# Antibody variants against a DUF427 domain-containing protein

The target, a DUF427 domain-containing protein from Actinomycetota (residues named without a prefix): MYVSSQIEIEATKRRVTVRIGNTTIAESTRAQRMTEGDLPVRHYLPSEDVMMEMLEPSETITHCPYKGDARYWNVTVEGSEFKDMVWSYSTPLEEVSAIAGLLCFYDERVSLEVGE

The starting antibody Fv (heavy chain H: and light chain L:, each numbered sequentially): VH: QVQLVESGGGVVRPGRSLRLSCAASGFTFGEYNMNWVRQAPGKGLEWVAYISAFKGKTYYRDSVKGRFTISRDDSKNTLYLQMNSLRTEDTAVYYCARVLEVKISPEYPSDPMDVWGLGTTVTVSS VL: DIVMTQSPLSLSVTPGEPASISCRSSQSLLLYPGVSFLDWYLQKPGHSPQLLIYLASTRASGVPDRFSGSGSGTEYTLKISRVEAEDVGVYYCMQTIEWPRTFGQGTKLEIK

Here is the predicted structure of the unmutated complex.
Amino acid sequence: MYVSSQIEIEATKRRVTVRIGNTTIAESTRAQRMTEGDLPVRHYLPSEDVMMEMLEPSETITHCPYKGDARYWNVTVEGSEFKDMVWSYSTPLEEVSAIAGLLCFYDERVSLEVGE
Amino acid sequence: QVQLVESGGGVVRPGRSLRLSCAASGFTFGEYNMNWVRQAPGKGLEWVAYISAFKGKTYYRDSVKGRFTISRDDSKNTLYLQMNSLRTEDTAVYYCARVLEVKISPEYPSDPMDVWGLGTTVTVSS
Amino acid sequence: DIVMTQSPLSLSVTPGEPASISCRSSQSLLLYPGVSFLDWYLQKPGHSPQLLIYLASTRASGVPDRFSGSGSGTEYTLKISRVEAEDVGVYYCMQTIEWPRTFGQGTKLEIK
């Protein structure tokens, strides 16, 4: 089996804070929390809660057979560019429509904190 | 241009320690996941350890876990392997290797190794 | 650990003739339909390994199109359509679907 049959999405009011170094890039209490098999938990954030001025669209596009086409952004912090650090599924498959247009950061590359 | 150069190999007795270094140049080292791979004389390739970019998450083969420590210093563009309690079966050429970042989807990046160093020889003999 | 088994272990080929190397895994390397975490490396005599194929069938940059990879699940094949003298060396498959990463035992290709 492939991972798609194990996707669950849950809205959370917990505060999600995303940083690179000491710079806050996103802070939201409106995340969609996704669990997917044995993958890391992902937090999809509304663009209104993301410092979009730090993001530049990337030319990278990938396809997940269970979620659809993903587009990416690079993040620039204090003059350093971090390529393809953020993704979004703008027109996801129906099963994951709750994350449509939301932004997700790589937990393994950023500092992501989930509070209460 | 893109280059990895290992150093720090040598001949040591069992139970001793060595620290390998891998100097990277020609690319932004801090953005790449890295591996150590070894090859015993006349034998095949064997993966040893991995370290991720950014947060430095590590994985080790069981036979070296607790004895070897992979680390990186991104300010010096250098990957390290601290090898403690060396055994004769650790005798090998040690390669550092850069992971080619291949996006399949955000969730599942591929891990091929597109750039390899020249290797440094470690000999552990009693 | 996933065991990777290559066959043959040694292969002697007349220049210009095709060659085929098999790699079998003890567990599926398939992530999605059409996406397998299987790489191929060549180690030429006296040199470091070099990447040939990743994701079972994608050629790495600079690799001639006479090299091709195929397979799915637990069975994979590397083919060389016309062997040249520079293709001599040891070929390794490697899985990256789980930790620890594991290589096959190698296939030595020689020229007759």
């Amino acid at each position: 089996m492939y991972v798609s049959s194990q996707i669950e999405i849950e809205a959370t009011k917990r505060r999600v804070t995303v940083r690179i170094g000491n710079t806050t890039i996103a802070e939201s209490t409106r995340a969609q929390r996704m669990t997917e098999g044995d993958l890391p938990v992902r937090h999809y954030l509304p663009s209104e809660d993301v410092m979009m001025e730090m993001l530049e669209p990337s030319e990278t596009i990938t396809h997940c057979p269970y979620k659809g086409d993903a587009r990416y952004w690079n993040v620039t912090v204090e003059g350093s560019e971090f390529k393809d650090m953020v993704w979004s599924y703008s027109t996801p498959l129906e099963e994951v429509s709750a994350i449509a247009g939301l932004l997700c950061f790589y937990d393994e590359r950023v500092s992501l904190e989930v509070g209460e | 241009q893109v280059q990895l150069v290992e150093s720090g190999g040598g001949v040591v007795r069992p139970g001793r320690s060595l620290r390998l270094s891998c100097a990277a140049s020609g690319f932004t080292f801090g953005e790449y996941n890295m591996n150590w791979v070894r090859q015993a004389p006349g034998k095949g390739l064997e993966w040893v350890a991995y370290i991720s970019a950014f947060k430095g998450k590590t994985y080790y083969r069981d036979s070296v876990k607790g004895r070897f420590t992979i680390s990186r210093d991104d300010s010096k563009n250098t990957l390290y392997l601290q090898m403690n309690s060396l055994r004769t079966e650790d005798t090998a050429v040690y390669y550092c290797a850069r992971v080619l970042e291949v996006k399949i989807s955000p969730e599942y990046p591929s891990d091929p190794m597109d750039v390899w160093g020249l290797g440094t020889t470690v000999t552990v003999s009693s | 650990d996933i065991v990777m088994t290559q066959s043959p272990l040694s292969l002697s080929v007349t220049p210009g003739e095709p060659a085929s190397i098999s790699c079998r895994s003890s567990q599926s390397l398939l992530l999605y339909p059409g996406v397998s975490f299987l790489d191929w490396y060549l180690q030429k005599p006296g040199h470091s390994p070099q990447l040939l194929i990743y994701l079972a069938s994608t050629r790495a940059s600079g690799v001639p199109d006479r090299f091709s990879g195929s397979g799915s699940g637990t069975e994979y094949t590397l083919k060389i359509s016309r062997v040249e003298a520079e293709d001599v060396g040891v070929y390794y498959c490697m899985q990256t679907i789980e930790w620890p990463r594991t290589f096959g035992q190698g296939t030595k290709l020689e020229i007759k």

None of these antibodies was made or assayed; all structures and binding effects were computed.

## Step 1: H:Y108R

With H:Y108R, predicted affinity fell, and the starting design remained the reference. In CDR-H3, H:Tyr108 lay against the target's Leu39, and so did the arginine. An aromatic ring might seem the more natural partner for leucine, but the unchanged contact left the drop unexplained.

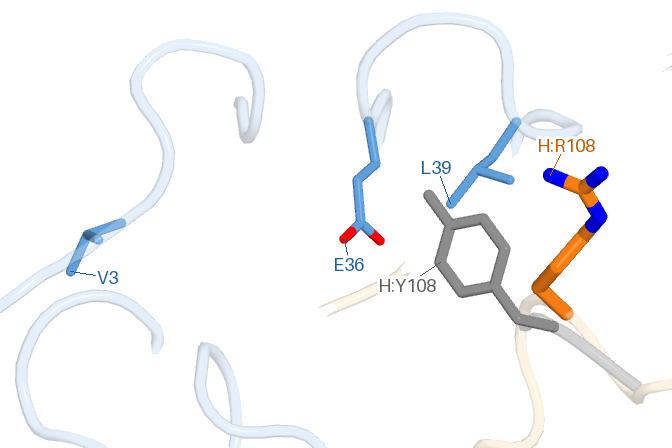
H:Y108R near Val3, Glu36 and Leu39, with the old side chain gray, the new one orange and target residues blue. Dashes in these pictures mark polar contacts in a single prediction; the description keeps to bonds found in a majority of the models.

## Step 2: H:S105V

The sequence containing H:S105V was predicted to bind more tightly and became the reference. Both side chains rested on Cys64, in a target strand, and nonpolar valine probably suited its sulfur better than a hydroxyl did. Nearby, H:Glu107 left Leu39 and gained a backbone hydrogen bond to Arg42, while H:Lys103 reached Tyr106 and L:Tyr32 reached Tyr2.

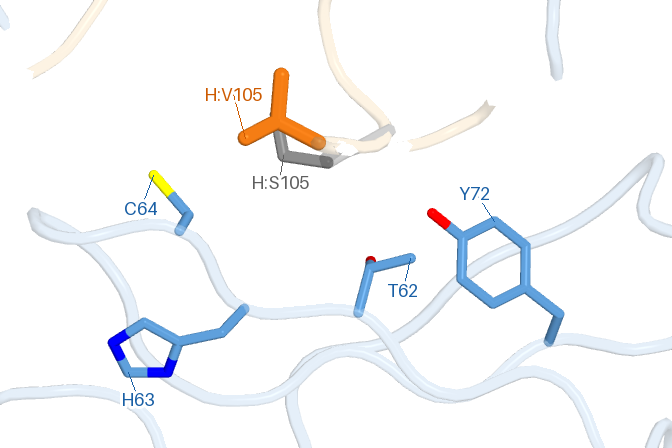
H:S105V beside the target's Thr62, His63, Cys64 and Tyr72.

## Step 3: L:P33W

With L:P33W, the antibody was expected to bind far less tightly than the reference. This CDR-L1 proline sat against the target loop at Pro65 and Tyr66; tryptophan kept Tyr66 but exchanged Pro65 for Leu39. Although H:Glu107 gained packing against Tyr89, L:Tyr32 lost Cys64, Pro65 and its hydrogen bond to Lys67. Replacing the compact, rigid ring probably unsettled CDR-L1.

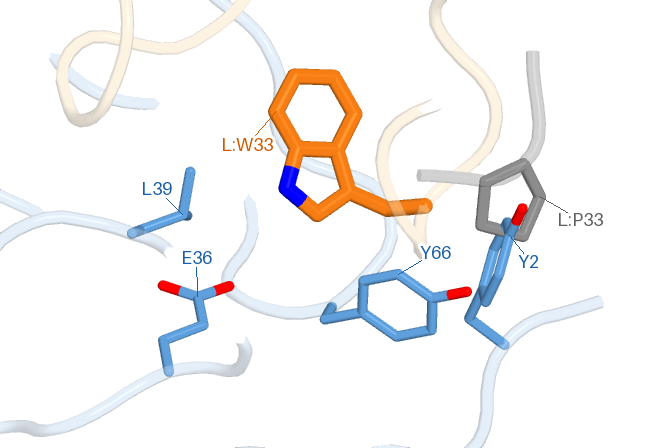
L:P33W with the target's Tyr2, Glu36, Leu39 and Tyr66, the old binder superposed on the new pose.

## Step 4: H:K57R

The H:K57R variant's predicted affinity stayed about level with the reference, so the swap was not kept. The CDR-H2 lysine had no lasting partner, whereas arginine reached Glu108. Despite the complementary charges, that contact brought no evident benefit.

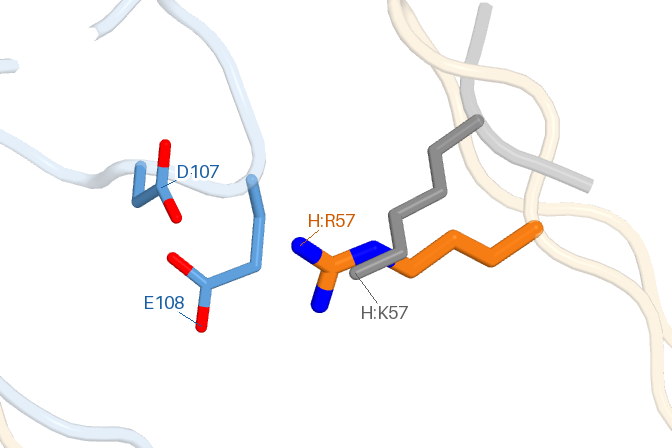
H:K57R beside the target's Asp107 and Glu108.

## Step 5: H:K103L

With H:K103L, modelled affinity rose, and the swap joined H:S105V in the reference. The CDR-H3 lysine had leaned on Asp84 and Tyr106; leucine kept Asp84 and met Tyr72 in place of Tyr106. L:Tyr32 also shifted from Tyr2 to Val3. Lysine had made no salt bridge here, so leucine plausibly offered similar packing without the cost of partly burying a charge.

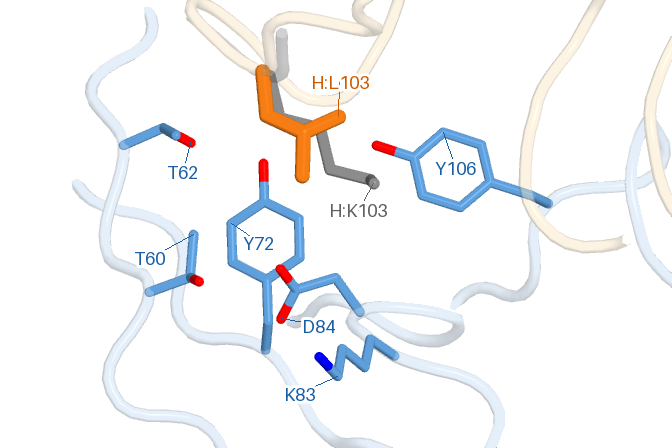
H:K103L among target residues including Tyr72, Asp84 and Tyr106.

## Step 6: H:F54R

The sequence containing H:F54R bound much more loosely in the prediction. In CDR-H2, H:Phe54 nestled against Phe82 and Arg109, and arginine kept the same neighbours. The likely cost was chemical: an aromatic pairing was lost, and a positive charge now sat beside the target's own arginine.

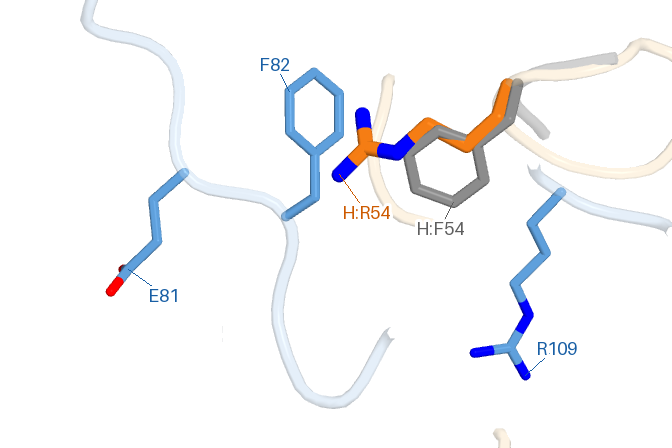
H:F54R beside the target's Glu81, Phe82 and Arg109.

## Step 7: L:P33R

With L:P33R, binding was expected to be far weaker. In the current reference the proline contacted Tyr2 and Tyr66, which arginine only grazed. L:Tyr32 lost Val3, while H:Phe54 picked up Met85. A flexible, charged chain seemed a poor substitute for proline against these aromatic rings.

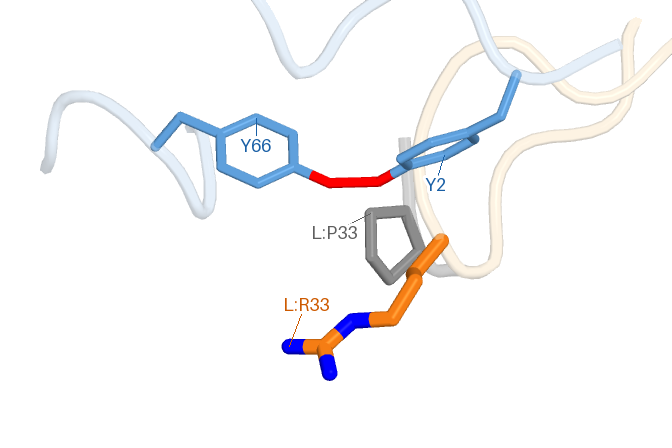
L:P33R with the target's Tyr2 and Tyr66.

## Step 8: H:P109Y

The H:P109Y variant's computed affinity sank far below the reference. The CDR-H3 proline had rested on Tyr106, whereas tyrosine merely brushed Arg109. H:Glu107 lost its backbone hydrogen bond to Arg42 and its packing against Lys67, and L:Tyr32 lost Val3. These wider losses suggested that the proline also helped shape its loop.

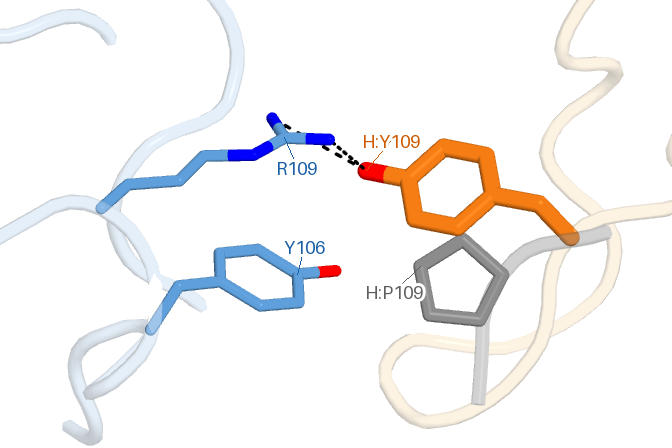
H:P109Y near the target's Tyr106 and Arg109.

## Step 9: H:P106E

With H:P106E, predicted affinity fell steeply. This CDR-H3 proline sat among Ala70, Tyr72, Trp87 and Tyr89, with a backbone hydrogen bond to Tyr106. The variant could not be placed reliably on the target, so its contacts were unknown. A carboxylate would presumably be costly to bury in such an aromatic pocket.

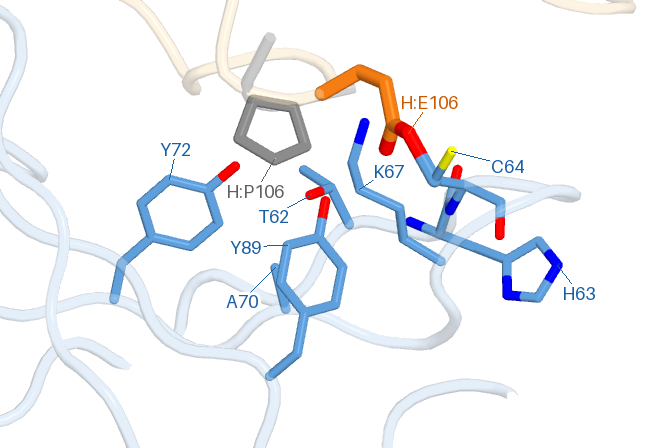
H:P106E with target residues including Lys67, Ala70, Tyr72 and Tyr89.

## Step 10: H:Y108R

Built on the current reference, the sequence containing H:Y108R was predicted to bind more tightly, and the swap was carried forward. Arginine again took tyrosine's place against Leu39, and L:Tyr32 lost Val3; neither explained the reversal from step 1. Perhaps removing H:Lys103 had made another positive charge in CDR-H3 tolerable, but H:S105V had also arrived since, and their influences were not separated.

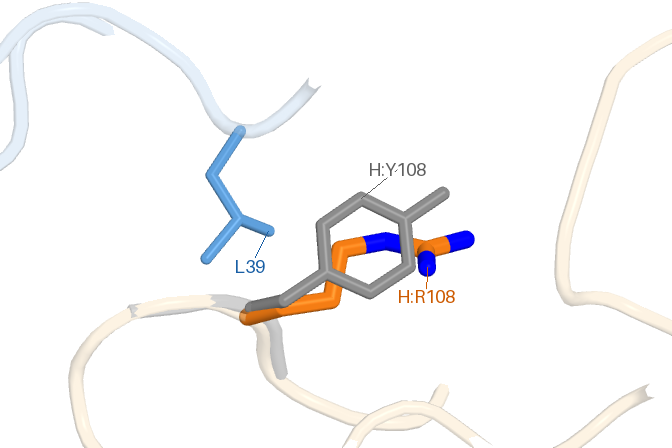
H:Y108R beside the target's Leu39.

## Step 11: H:V105H

With H:V105H, the antibody was expected to bind much less tightly than the new reference. Histidine still met Cys64, and H:Glu107 gained a hydrogen bond to Tyr44, but L:Tyr32 lost its packing against Glu36 and its hydrogen bond to Lys67. Taken with serine, this suggested a site suited to a compact, nonpolar side chain.

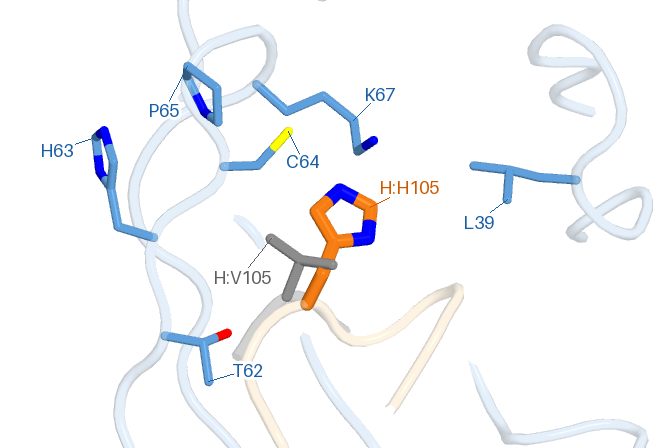
H:V105H among target residues including His63, Cys64, Pro65 and Lys67.

## Step 12: L:Y32P

The L:Y32P variant's predicted affinity dropped far below the reference. This CDR-L1 tyrosine had touched Tyr2, Glu36, Cys64, Pro65 and Tyr66, and hydrogen-bonded to Glu36 and Lys67. No dependable arrangement of the complex emerged with proline, which lacked both the aromatic ring and the hydroxyl and may also have distorted the backbone.

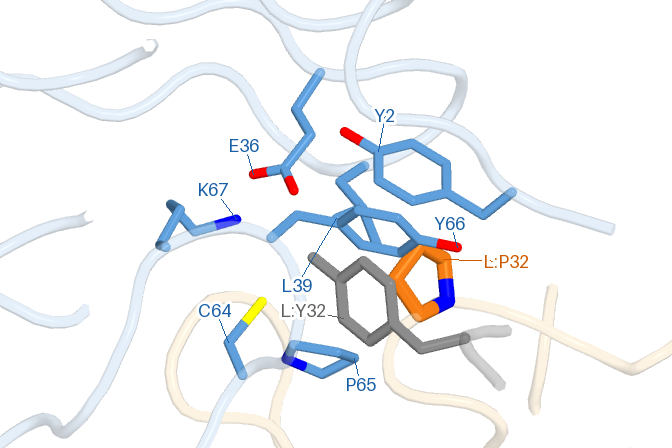
L:Y32P with target residues including Glu36, Pro65, Tyr66 and Lys67.

## Step 13: H:I104E

With H:I104E, modelled affinity fell sharply. Isoleucine and glutamate alike only skimmed Thr62 and His63, so direct contacts explained little. L:Tyr32 did lose its hydrogen bond to Lys67, hinting that a charge at this CDR-H3 position disturbed the interface indirectly.

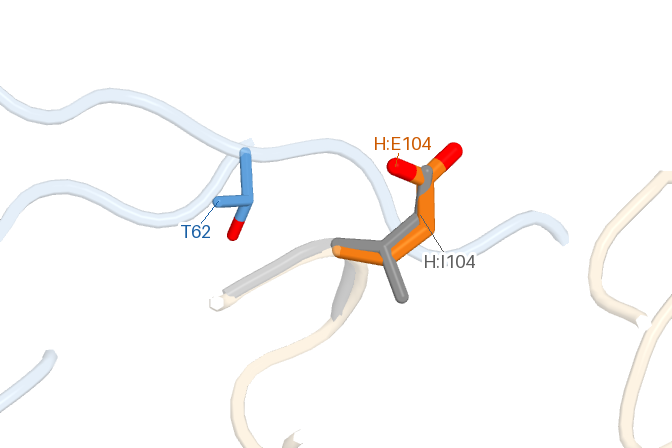
H:I104E near the target's Thr62.

## Step 14: L:P33T

The sequence containing L:P33T was computed to bind far more loosely. Threonine retained the proline's contact with Pro65 but not with Tyr66, and L:Tyr32 came away from Cys64 and Pro65. Bulk alone therefore could not account for the results at this position; proline's constraint on the backbone probably mattered.

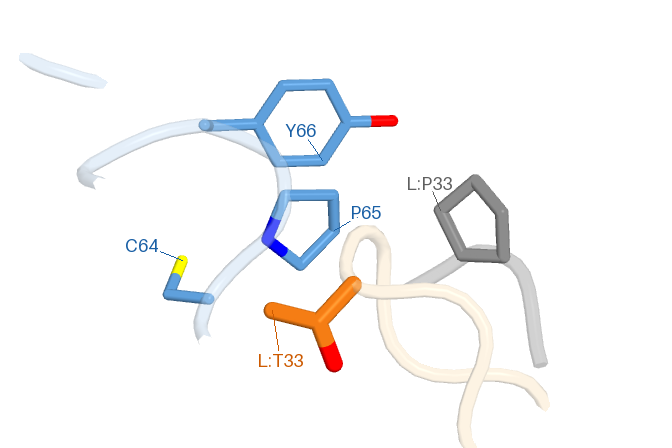
L:P33T with the target's Cys64, Pro65 and Tyr66, the old binder superposed on the new pose.

## Step 15: H:K55N

With H:K55N, the antibody was expected to bind less tightly, and the reference stood. The CDR-H2 lysine lay along Glu108 and hydrogen-bonded to the backbone of Asp107 and Val110. Asparagine bonded to the Glu108 backbone instead, and probably lacked the reach and positive charge that suited this acidic loop.

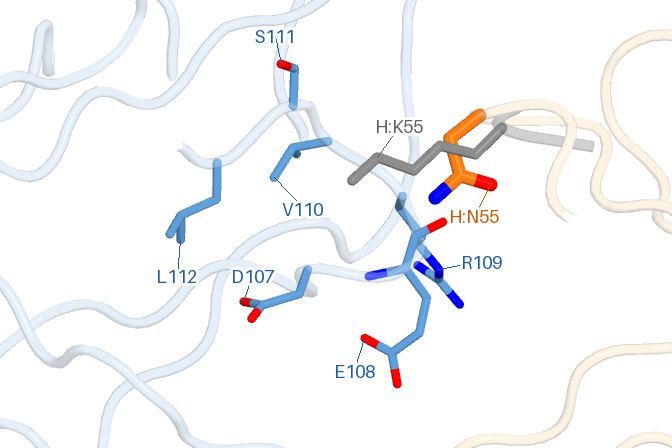
H:K55N along the target stretch from Asp107 to Leu112.

## The overall best design

The best design carried H:K103L, H:S105V and H:Y108R, all in CDR-H3. It was predicted to bind far better than the start, with a confidently modelled interface.

Its sequence: VH: QVQLVESGGGVVRPGRSLRLSCAASGFTFGEYNMNWVRQAPGKGLEWVAYISAFKGKTYYRDSVKGRFTISRDDSKNTLYLQMNSLRTEDTAVYYCARVLEVLIVPERPSDPMDVWGLGTTVTVSS VL: DIVMTQSPLSLSVTPGEPASISCRSSQSLLLYPGVSFLDWYLQKPGHSPQLLIYLASTRASGVPDRFSGSGSGTEYTLKISRVEAEDVGVYYCMQTIEWPRTFGQGTKLEIK

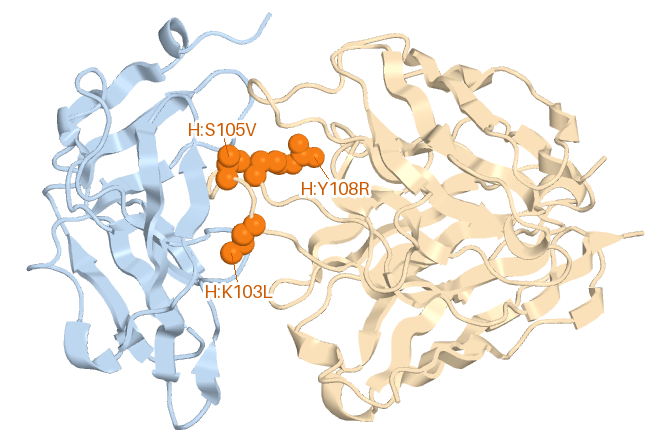
The whole final complex, with the target pale blue, the binder pale orange and the side chains changed from the start as orange spheres.

## What this target wants from a binder

The predictions favored a largely nonpolar CDR-H3 surface: H:Leu103 against Tyr72 and Asp84, compact H:Val105 against Cys64, H:Pro106 in the aromatic pocket and H:Pro109 against Tyr106. H:Glu107 added a salt bridge to Lys67 and a hydrogen bond to Tyr89, though it was never varied. H:Arg108, beside Leu39, was preferred only with the other retained swaps present.

In CDR-L1, they favored the ring and hydroxyl of L:Tyr32 beside rigid L:Pro33, facing the stretch from Cys64 to Lys67. In CDR-H2, they favored aromatic H:Phe54 against Phe82 and Arg109, and long, positive H:Lys55 at the acidic loop.

The swaps they argued against were those that replaced the interface prolines or L:Tyr32, shortened H:Lys55, put a larger polar ring in place of H:Val105, or introduced charge at H:Phe54 or H:Ile104.